Scientist: The target is an MmcQ-like protein from Bacillales: MVTTDDVRDLALSLSETEEHEHLGKLSFRVRNKIFAVIQPDGVSVAMKTTHDNREAYTSIAPEVFRVPDSFAKLSFMMVRIDRINQKEFGDLLIQAWKLVSPKKLVKAYSESCNR

The starting nanobody, numbered sequentially along its chain, is: QGQLVESGGGLVQPGGSLRLSCADAGDDFDYIYAAWYRQAPGKERELVARIDDEGDTVYADFVKGRFTISRDNAKSTLYLQMNSLKPEDTAMYYCARLVRDPGSLAPRLYWGQGTRVTVSA

The two are predicted to dock like this:
């Protein structure tokens, strides 16, 4: 189970991530490109993804991952953080951050994970 | 990898038991989720049980403690232990795995061809 504090802590640990609060939503961005948004309900996070990836996630775990109609043309999916383990959530958030980050930043991250 | 083979289906009397198996041909990739789904004729495919990479499980409400999803230590084989079987459990049973290949950010979803379970008086 993942809390909104867990989401914030992990997101802010990623390079160049900026937090922005607006109308009860907490967004995380790299150079003004959003990769995650904590929803006002405190249990949902909109996360940057690809259309193919979200199809796979929603197919196998539809109670955890969904695509609201408003997301049809966006590359995001909604994630229930109260229904996902911390390891998987962490991997998804890093993926989302990579999708909006410059290649140089992603390369530096990958190199810091190797010994 | 990507070839899932179910086995263990068959004909059983009400109240009986079956154990379904789902094997992946030889690869030890970590999966994100593994699941059993079922589909009766004329009905939509429905979740029976799912297990994640930390061993946490989810069961459909109709299972009511009768079925148990599990995996072996190598995480290469998925099981469904089905006890107290009822005629309404008659369906084709499919396994599915969502996996992340080494070095890839994109997960891949695999489905088996299914194994038939028939519960008849």
């Amino acid at each position: 189970m993942v809390t909104t504090d867990d989401v914030r802590d992990l997101a802010l640990s990623l390079s160049e991530t900026e937090e922005h609060e607006h109308l009860g939503k907490l967004s995380f961005r790299v150079r003004n490109k959003i990769f995650a948004v904590i929803q006002p309900d405190g249990v949902s996070v909109a996360m940057k993804t690809t259309h193919d990836n979200r199809e796979a996630y929603t197919s196998i775990a539809p109670e955890v991952f969904r695509v609201p109609d408003s997301f049809a043309k966006l590359s995001f999916m909604m994630v229930r953080i109260d229904r996902i383990n911390q390891k998987e959530f962490g991997d998804l958030l890093i993926q989302a951050w990579k999708l909006v980050s410059p290649k140089k930043l992603v390369k530096a991250y990958s190199e810091s994970c190797n010994r | 990898q990507g070839q899932l083979v179910e086995s263990g289906g068959g004909l059983v009397q009400p109240g009986g038991s079956l154990r379904l198996s789902c094997a992946d041909a030889g690869d030890d990739f970590d999966y994100i989720y593994a699941a059993w789904y079922r589909q009766a004729p004329g009905k939509e495919r429905e979740l029976v049980a799912r297990i994640d990479d930390e061993g946490d499980t989810v069961y459909a409400d109709f299972v009511k403690g009768r079925f148990t999803i599990s995996r072996d230590n190598a995480k290469s084989t998925l099981y469904l232990q089905m006890n107290s079987l009822k005629p309404e459990d008659t369906a084709m049973y499919y396994c599915a795995r969502l996996v992340r290949d080494p070095g890839s950010l994109a997960p891949r979803l695999y489905w088996g061809q299914g194994t038939r379970v028939t519960v008849s008086a």

Colleague: Every structure and binding outcome here is a prediction from modelling, not a measurement.

Scientist: What happens with R50V and D52Q, both in the binder's CDR2?

Colleague: Computed binding goes down. In the parent sequence, the best design so far, R50 hydrogen-bonds to the target's I60 backbone, rests against I60 and A61, and forms a salt bridge with E63. Binder D52 hydrogen-bonds to target N85. The candidate has no reliable pose, and although valine cannot reproduce arginine's polar contacts, either swap could be responsible.

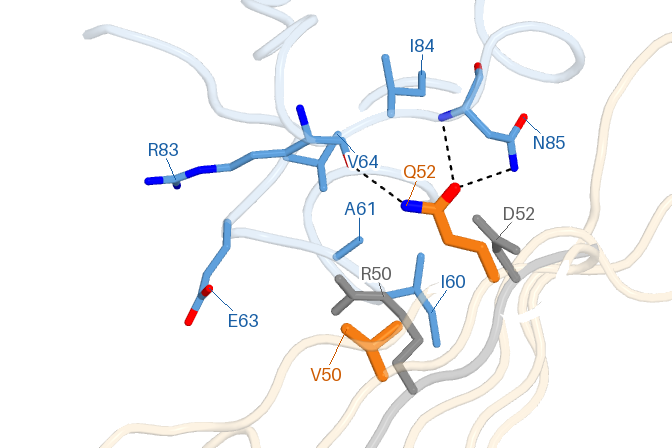
R50V and D52Q near target I60, E63 and N85, with old side chains gray, new ones orange and target residues blue. Only one of the repeated predictions is pictured each time, with dashes for its possible hydrogen bonds; a bond that most other predictions lack is treated as absent in the text.

Scientist: And D52H alone?

Colleague: It ranks lower, with no dependable placement. The bulkier histidine ring may not fit where aspartate bonds to target N85.

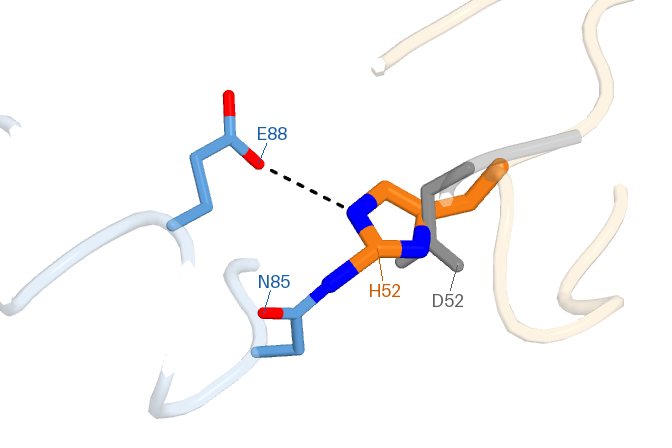
D52H beside target N85 and E88.

Scientist: How about E54G in CDR2 with L98P in CDR3?

Colleague: Predicted affinity is far lower, and the pose is uncertain. Originally E54 lies against target N85, while L98 covers target A56, Y57 and I60 on a helix. Proline might spoil that hydrophobic fit or distort the loop, but its effect isn't separated from glycine's.

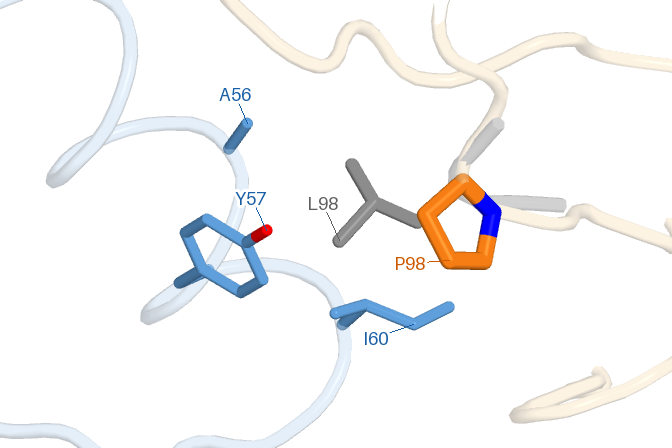
L98P beside target A56, Y57 and I60.

Scientist: What does L98Y do by itself?

Colleague: Computed binding falls steeply. No convincing pose emerges, so I can only infer that this helical patch suits leucine's size and shape better than a large aromatic ring.

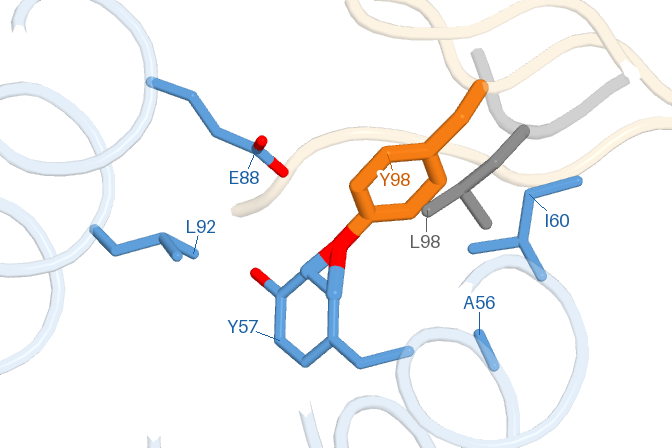
L98Y among target A56, Y57, I60, E88 and L92.

Scientist: Suppose we combine Y33E in CDR1 with D53E in CDR2?

Colleague: That ranks far lower, without a settled pose. The parent's Y33 nestles against target I60, A61, F65 and E88, hydrogen-bonding to E88. Its D53 bonds to target N85 and pairs with K87. Putting a charge on a largely nonpolar patch is plausibly costly, though D53E may contribute.

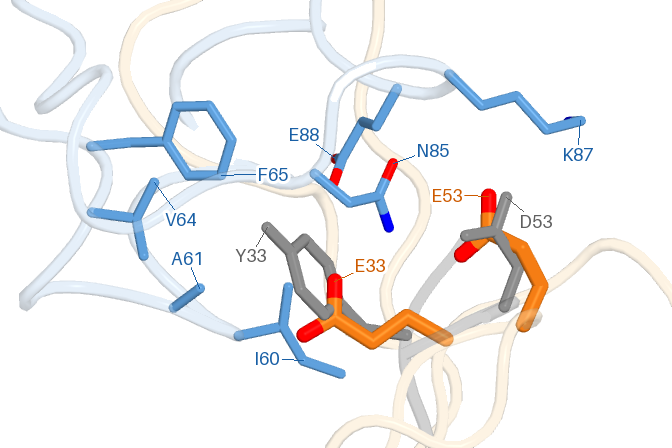
Y33E and D53E laid onto the parent's pose, near target I60, F65, N85 and K87.

Scientist: And D52N with the CDR3 swap L109I?

Colleague: Predicted affinity drops sharply, and the binder can't be placed reliably. Asparagine removes the charge beside target N85, while isoleucine moves the branch point of a side chain touching target A56 and I60. Both look conservative, so at least one site seems exacting.

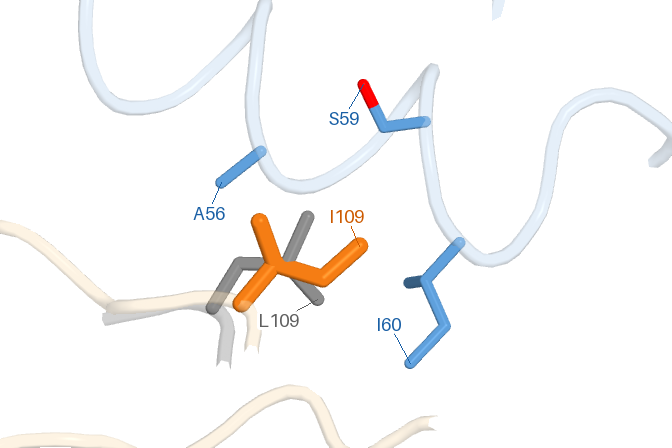
L109I beside target A56, S59 and I60.

Scientist: What about G103V in CDR3?

Colleague: Computed binding goes up, making this the parent sequence. Neither residue holds a steady contact with the target, but binder P107 now reaches target A56. Valine may restrict a flexible loop and so help position its neighbours.

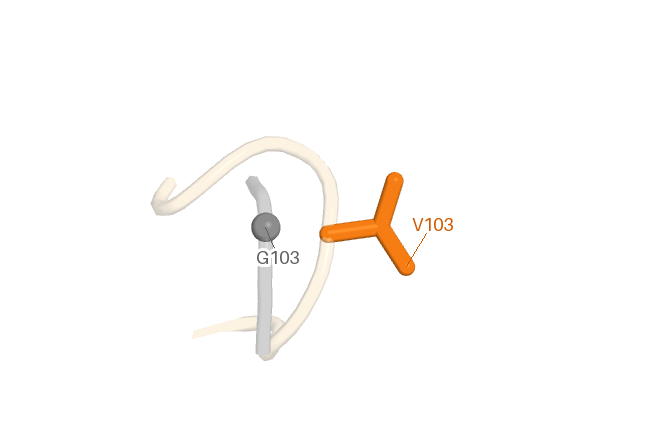
G103V, with no target residue close enough to draw.

Scientist: How does R50Y fare?

Colleague: It ranks lower. Tyrosine lies against target A61, E63 and V64, and binder L47 picks up target P62. However, arginine's E63 salt bridge and I60 backbone bond disappear, as do the links from binder Y37 to that backbone and binder D53 to target K87. The added packing apparently can't replace those polar contacts.

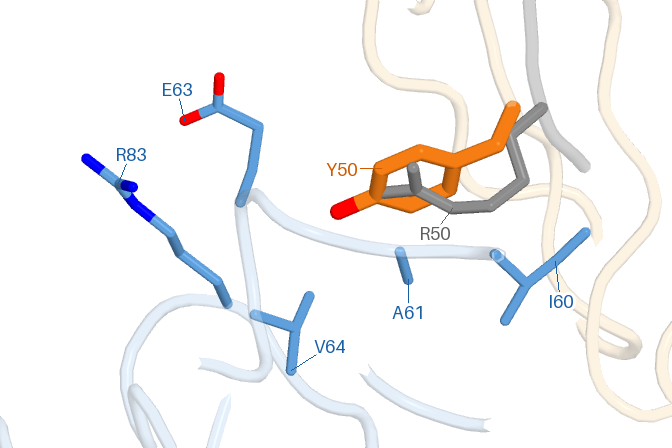
R50Y near target I60, A61, E63 and V64.

Scientist: And Y33D?

Colleague: Predicted affinity is much lower, with no trustworthy pose. A short, charged aspartate is probably a poor substitute for a ring covering target I60, A61 and F65.

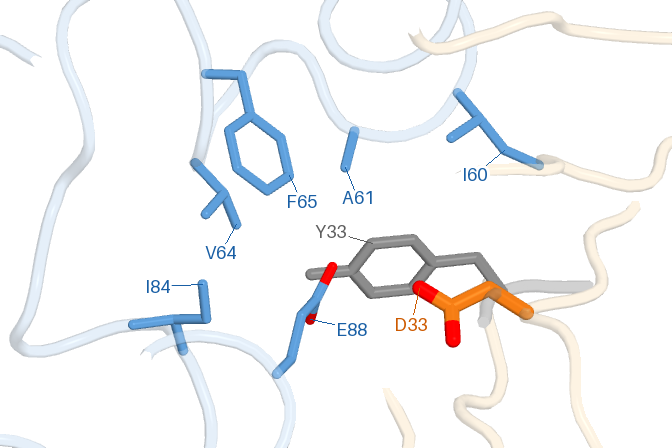
Y33D laid onto the parent's pose, near target I60, A61 and F65.

Scientist: What comes of P107V in CDR3?

Colleague: This candidate ranks higher and becomes the parent sequence. Proline touches target N53, A56 and Y57. Valine gives up A56 but adds a backbone hydrogen bond to N53, perhaps helped by having the amide hydrogen that proline lacks. Binder R100 also gains a hydrogen bond to target Y57, and binder L105 meets target K98.

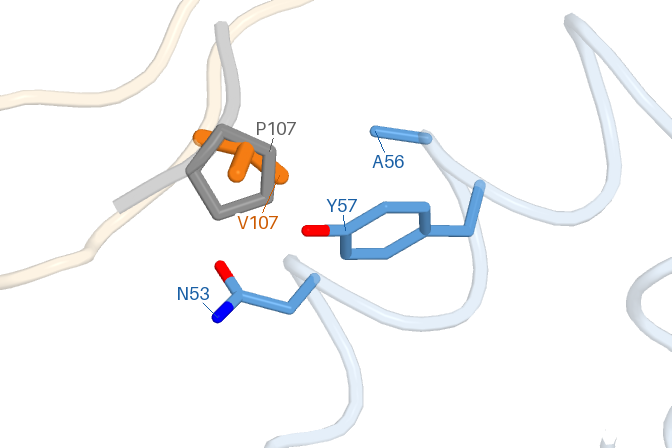
P107V beside target N53, A56 and Y57.

Scientist: And A96I, in the same loop?

Colleague: Computed binding goes down. Alanine only grazes target I60, whereas isoleucine sits against it, so the contacts don't explain the loss.

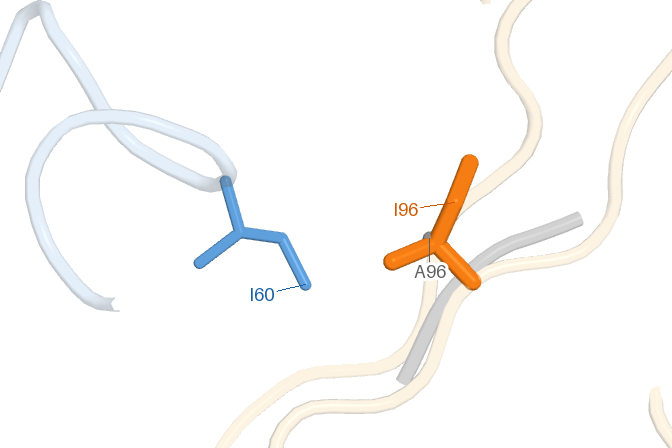
A96I beside target I60.

Scientist: What about Y33T?

Colleague: It ranks far lower. The binder adopts a different pose, where threonine has no lasting target contact. Since threonine is neutral, the shared problem at this position seems to be losing tyrosine's ring against target I60, A61 and F65, beyond any cost of charge.

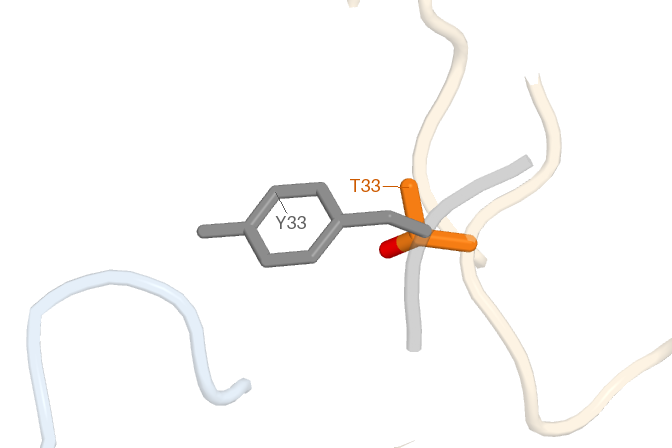
Y33T with the old binder laid onto the new pose and no target residue close enough to draw.

Scientist: How do R50T and D52E do together?

Colleague: Predicted affinity is far lower, and the pose is unresolved. Threonine can't form a salt bridge with target E63, and the longer glutamate may misalign the bond to target N85. Their shares can't be separated.

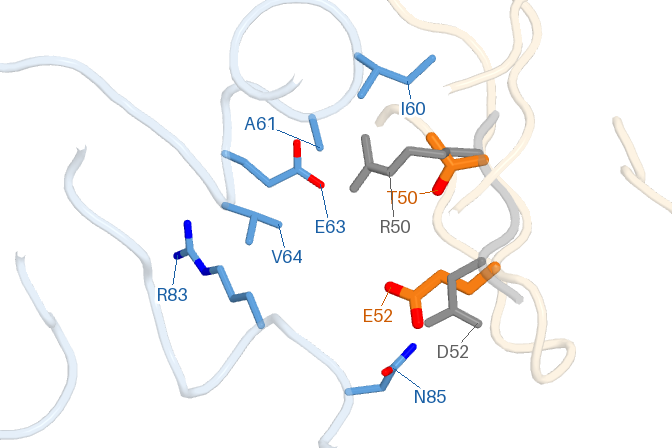
R50T and D52E laid onto the parent's pose, near target I60, E63 and N85.

Scientist: And Y31L in CDR1 with L105G in CDR3?

Colleague: Computed binding rises, and both swaps carry forward. Position 31 has no stable target contact either way. L105 leans on target Q95 and K98, with a backbone bond to Q95, while glycine merely brushes target N53 and Q95. Those losses don't explain a gain. Binder D53 is no longer close to the like-charged target E88, which may ease repulsion, but neither swap can be credited alone.

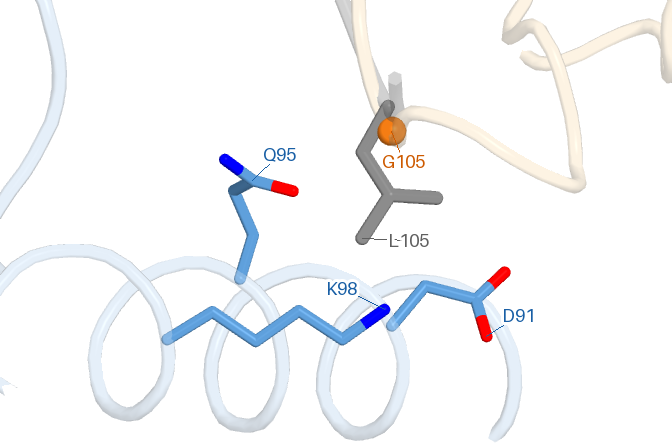
L105G near target D91, Q95 and K98.

Scientist: What does D30E in CDR1 do?

Colleague: Predicted affinity is about the same, so the parent sequence keeps D30. Aspartate makes no consistent contact. Glutamate reaches target K87 for a salt bridge but also approaches the negative target D91, so attraction and repulsion may cancel.

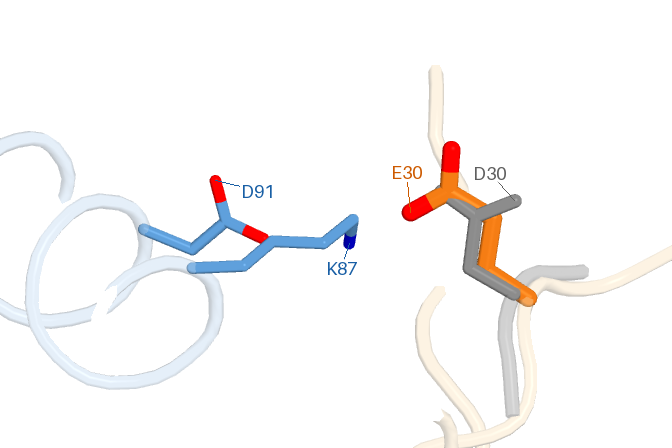
D30E near target K87 and D91.

Scientist: How about D56S in CDR2 with V107L?

Colleague: The pair ranks lower. Position 56 doesn't steadily engage the target before or after, and leucine touches target N53 and Y57 as valine does. But binder L98 loses target A56, and binder R100 loses a salt bridge to target D91. The larger leucine might nudge CDR3 aside, though D56S could matter too.

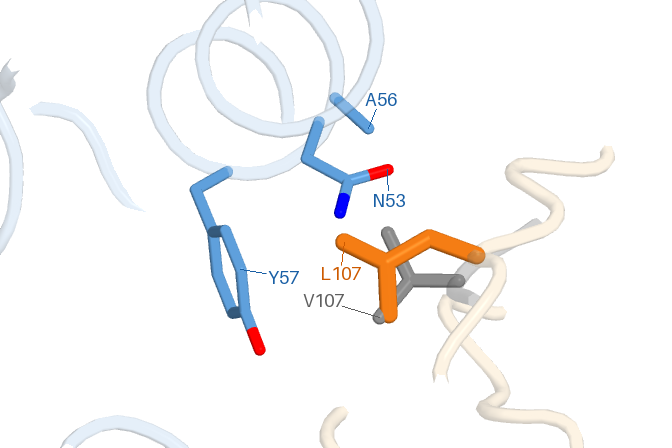
V107L beside target N53, A56 and Y57.

Scientist: And D53S with A106K in CDR3?

Colleague: Predicted affinity is higher, and both join the parent sequence. Serine only skims target N85 and K87, giving up aspartate's hydrogen bond and salt bridge. Lysine, like alanine, hardly reaches target N53. The contacts don't account for the gain. Both swaps make the binder less negative, which might suit a site bearing target E88 and D91.

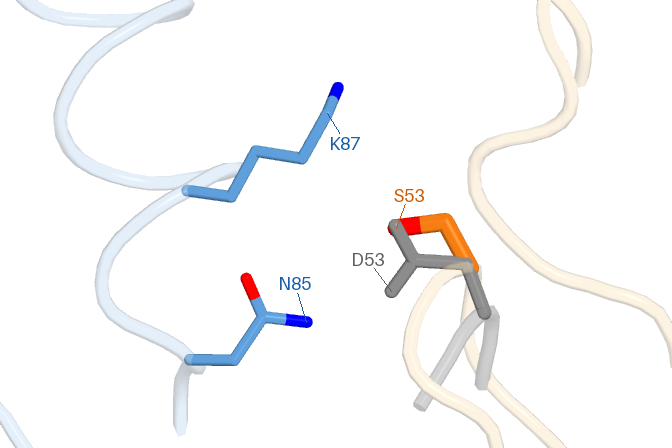
D53S beside target N85 and K87.

Scientist: What happens with V107E?

Colleague: Computed binding declines. Glutamate still lies against target N53 and Y57 and hydrogen-bonds to both, in place of valine's backbone bond. Binder Y33, Y37 and S53 gain contacts with target Y57, I60 and E88, respectively. Yet binder L98 loses target A56, and binder R100 loses its bond to target Y57. As with leucine, a longer side chain may disturb the rest of CDR3.

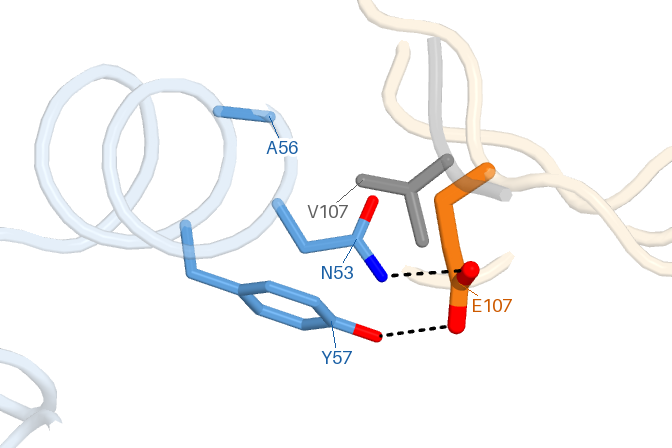
V107E beside target N53, A56 and Y57.

Scientist: And D30E on the current parent sequence?

Colleague: It ranks about level and isn't kept. Glutamate again adds a salt bridge to target K87, seemingly offset by nearby target D91.

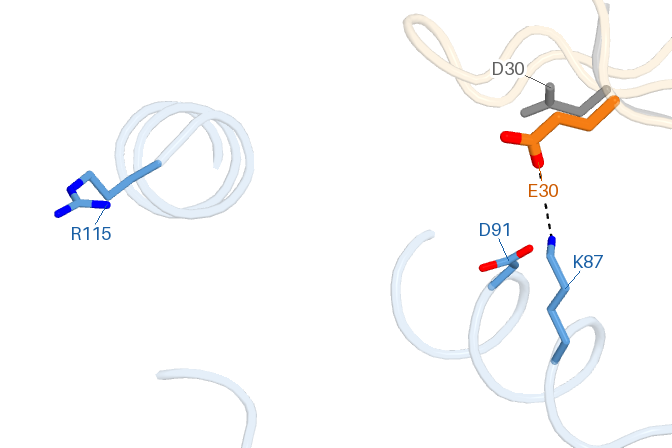
D30E near target K87, D91 and R115.

Scientist: Which design is best overall?

Colleague: The one carrying Y31L, D53S, G103V, L105G, A106K and P107V, with predicted affinity far above the start: QGQLVESGGGLVQPGGSLRLSCADAGDDFDLIYAAWYRQAPGKERELVARIDSEGDTVYADFVKGRFTISRDNAKSTLYLQMNSLKPEDTAMYYCARLVRDPVSGKVRLYWGQGTRVTVSA

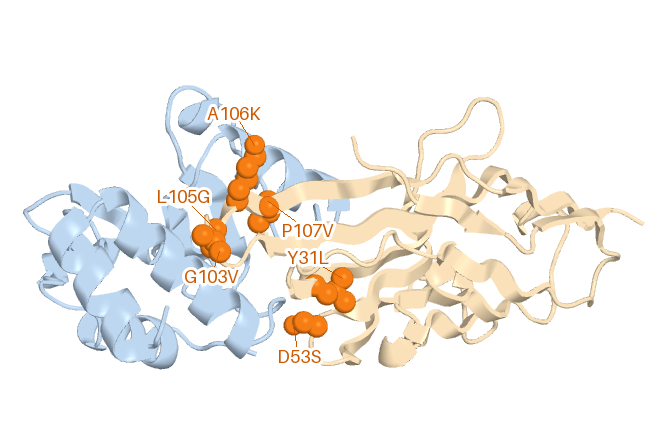
The final complex, with the target pale blue, the binder pale orange and side chains that differ from the start as orange spheres.

Scientist: So what does this target want from a binder?

Colleague: The predictions favor closely fitted hydrophobic cover for target A56, Y57, I60, A61 and F65. The binder supplies it through an aromatic Y33 and leucines at 98 and 109, supported by I32 and A35.

Polar contacts surround that patch. Binder R50 holds the target's I60 backbone and E63, while framework Y37 bonds to the target's S59 and I60 backbone. A short, acidic binder D52 meets target N85, and binder R100 engages target Y57, E88 and D91.

In CDR3, the predictions prefer valine at 103, a compact valine at 107 against target N53 and Y57, and a small residue at 96. They argue against removing the ring at 33, replacing R50 or D52, and enlarging 98 or 107. An added contact isn't enough to raise computed binding, particularly when it displaces existing ones or brings like charges together.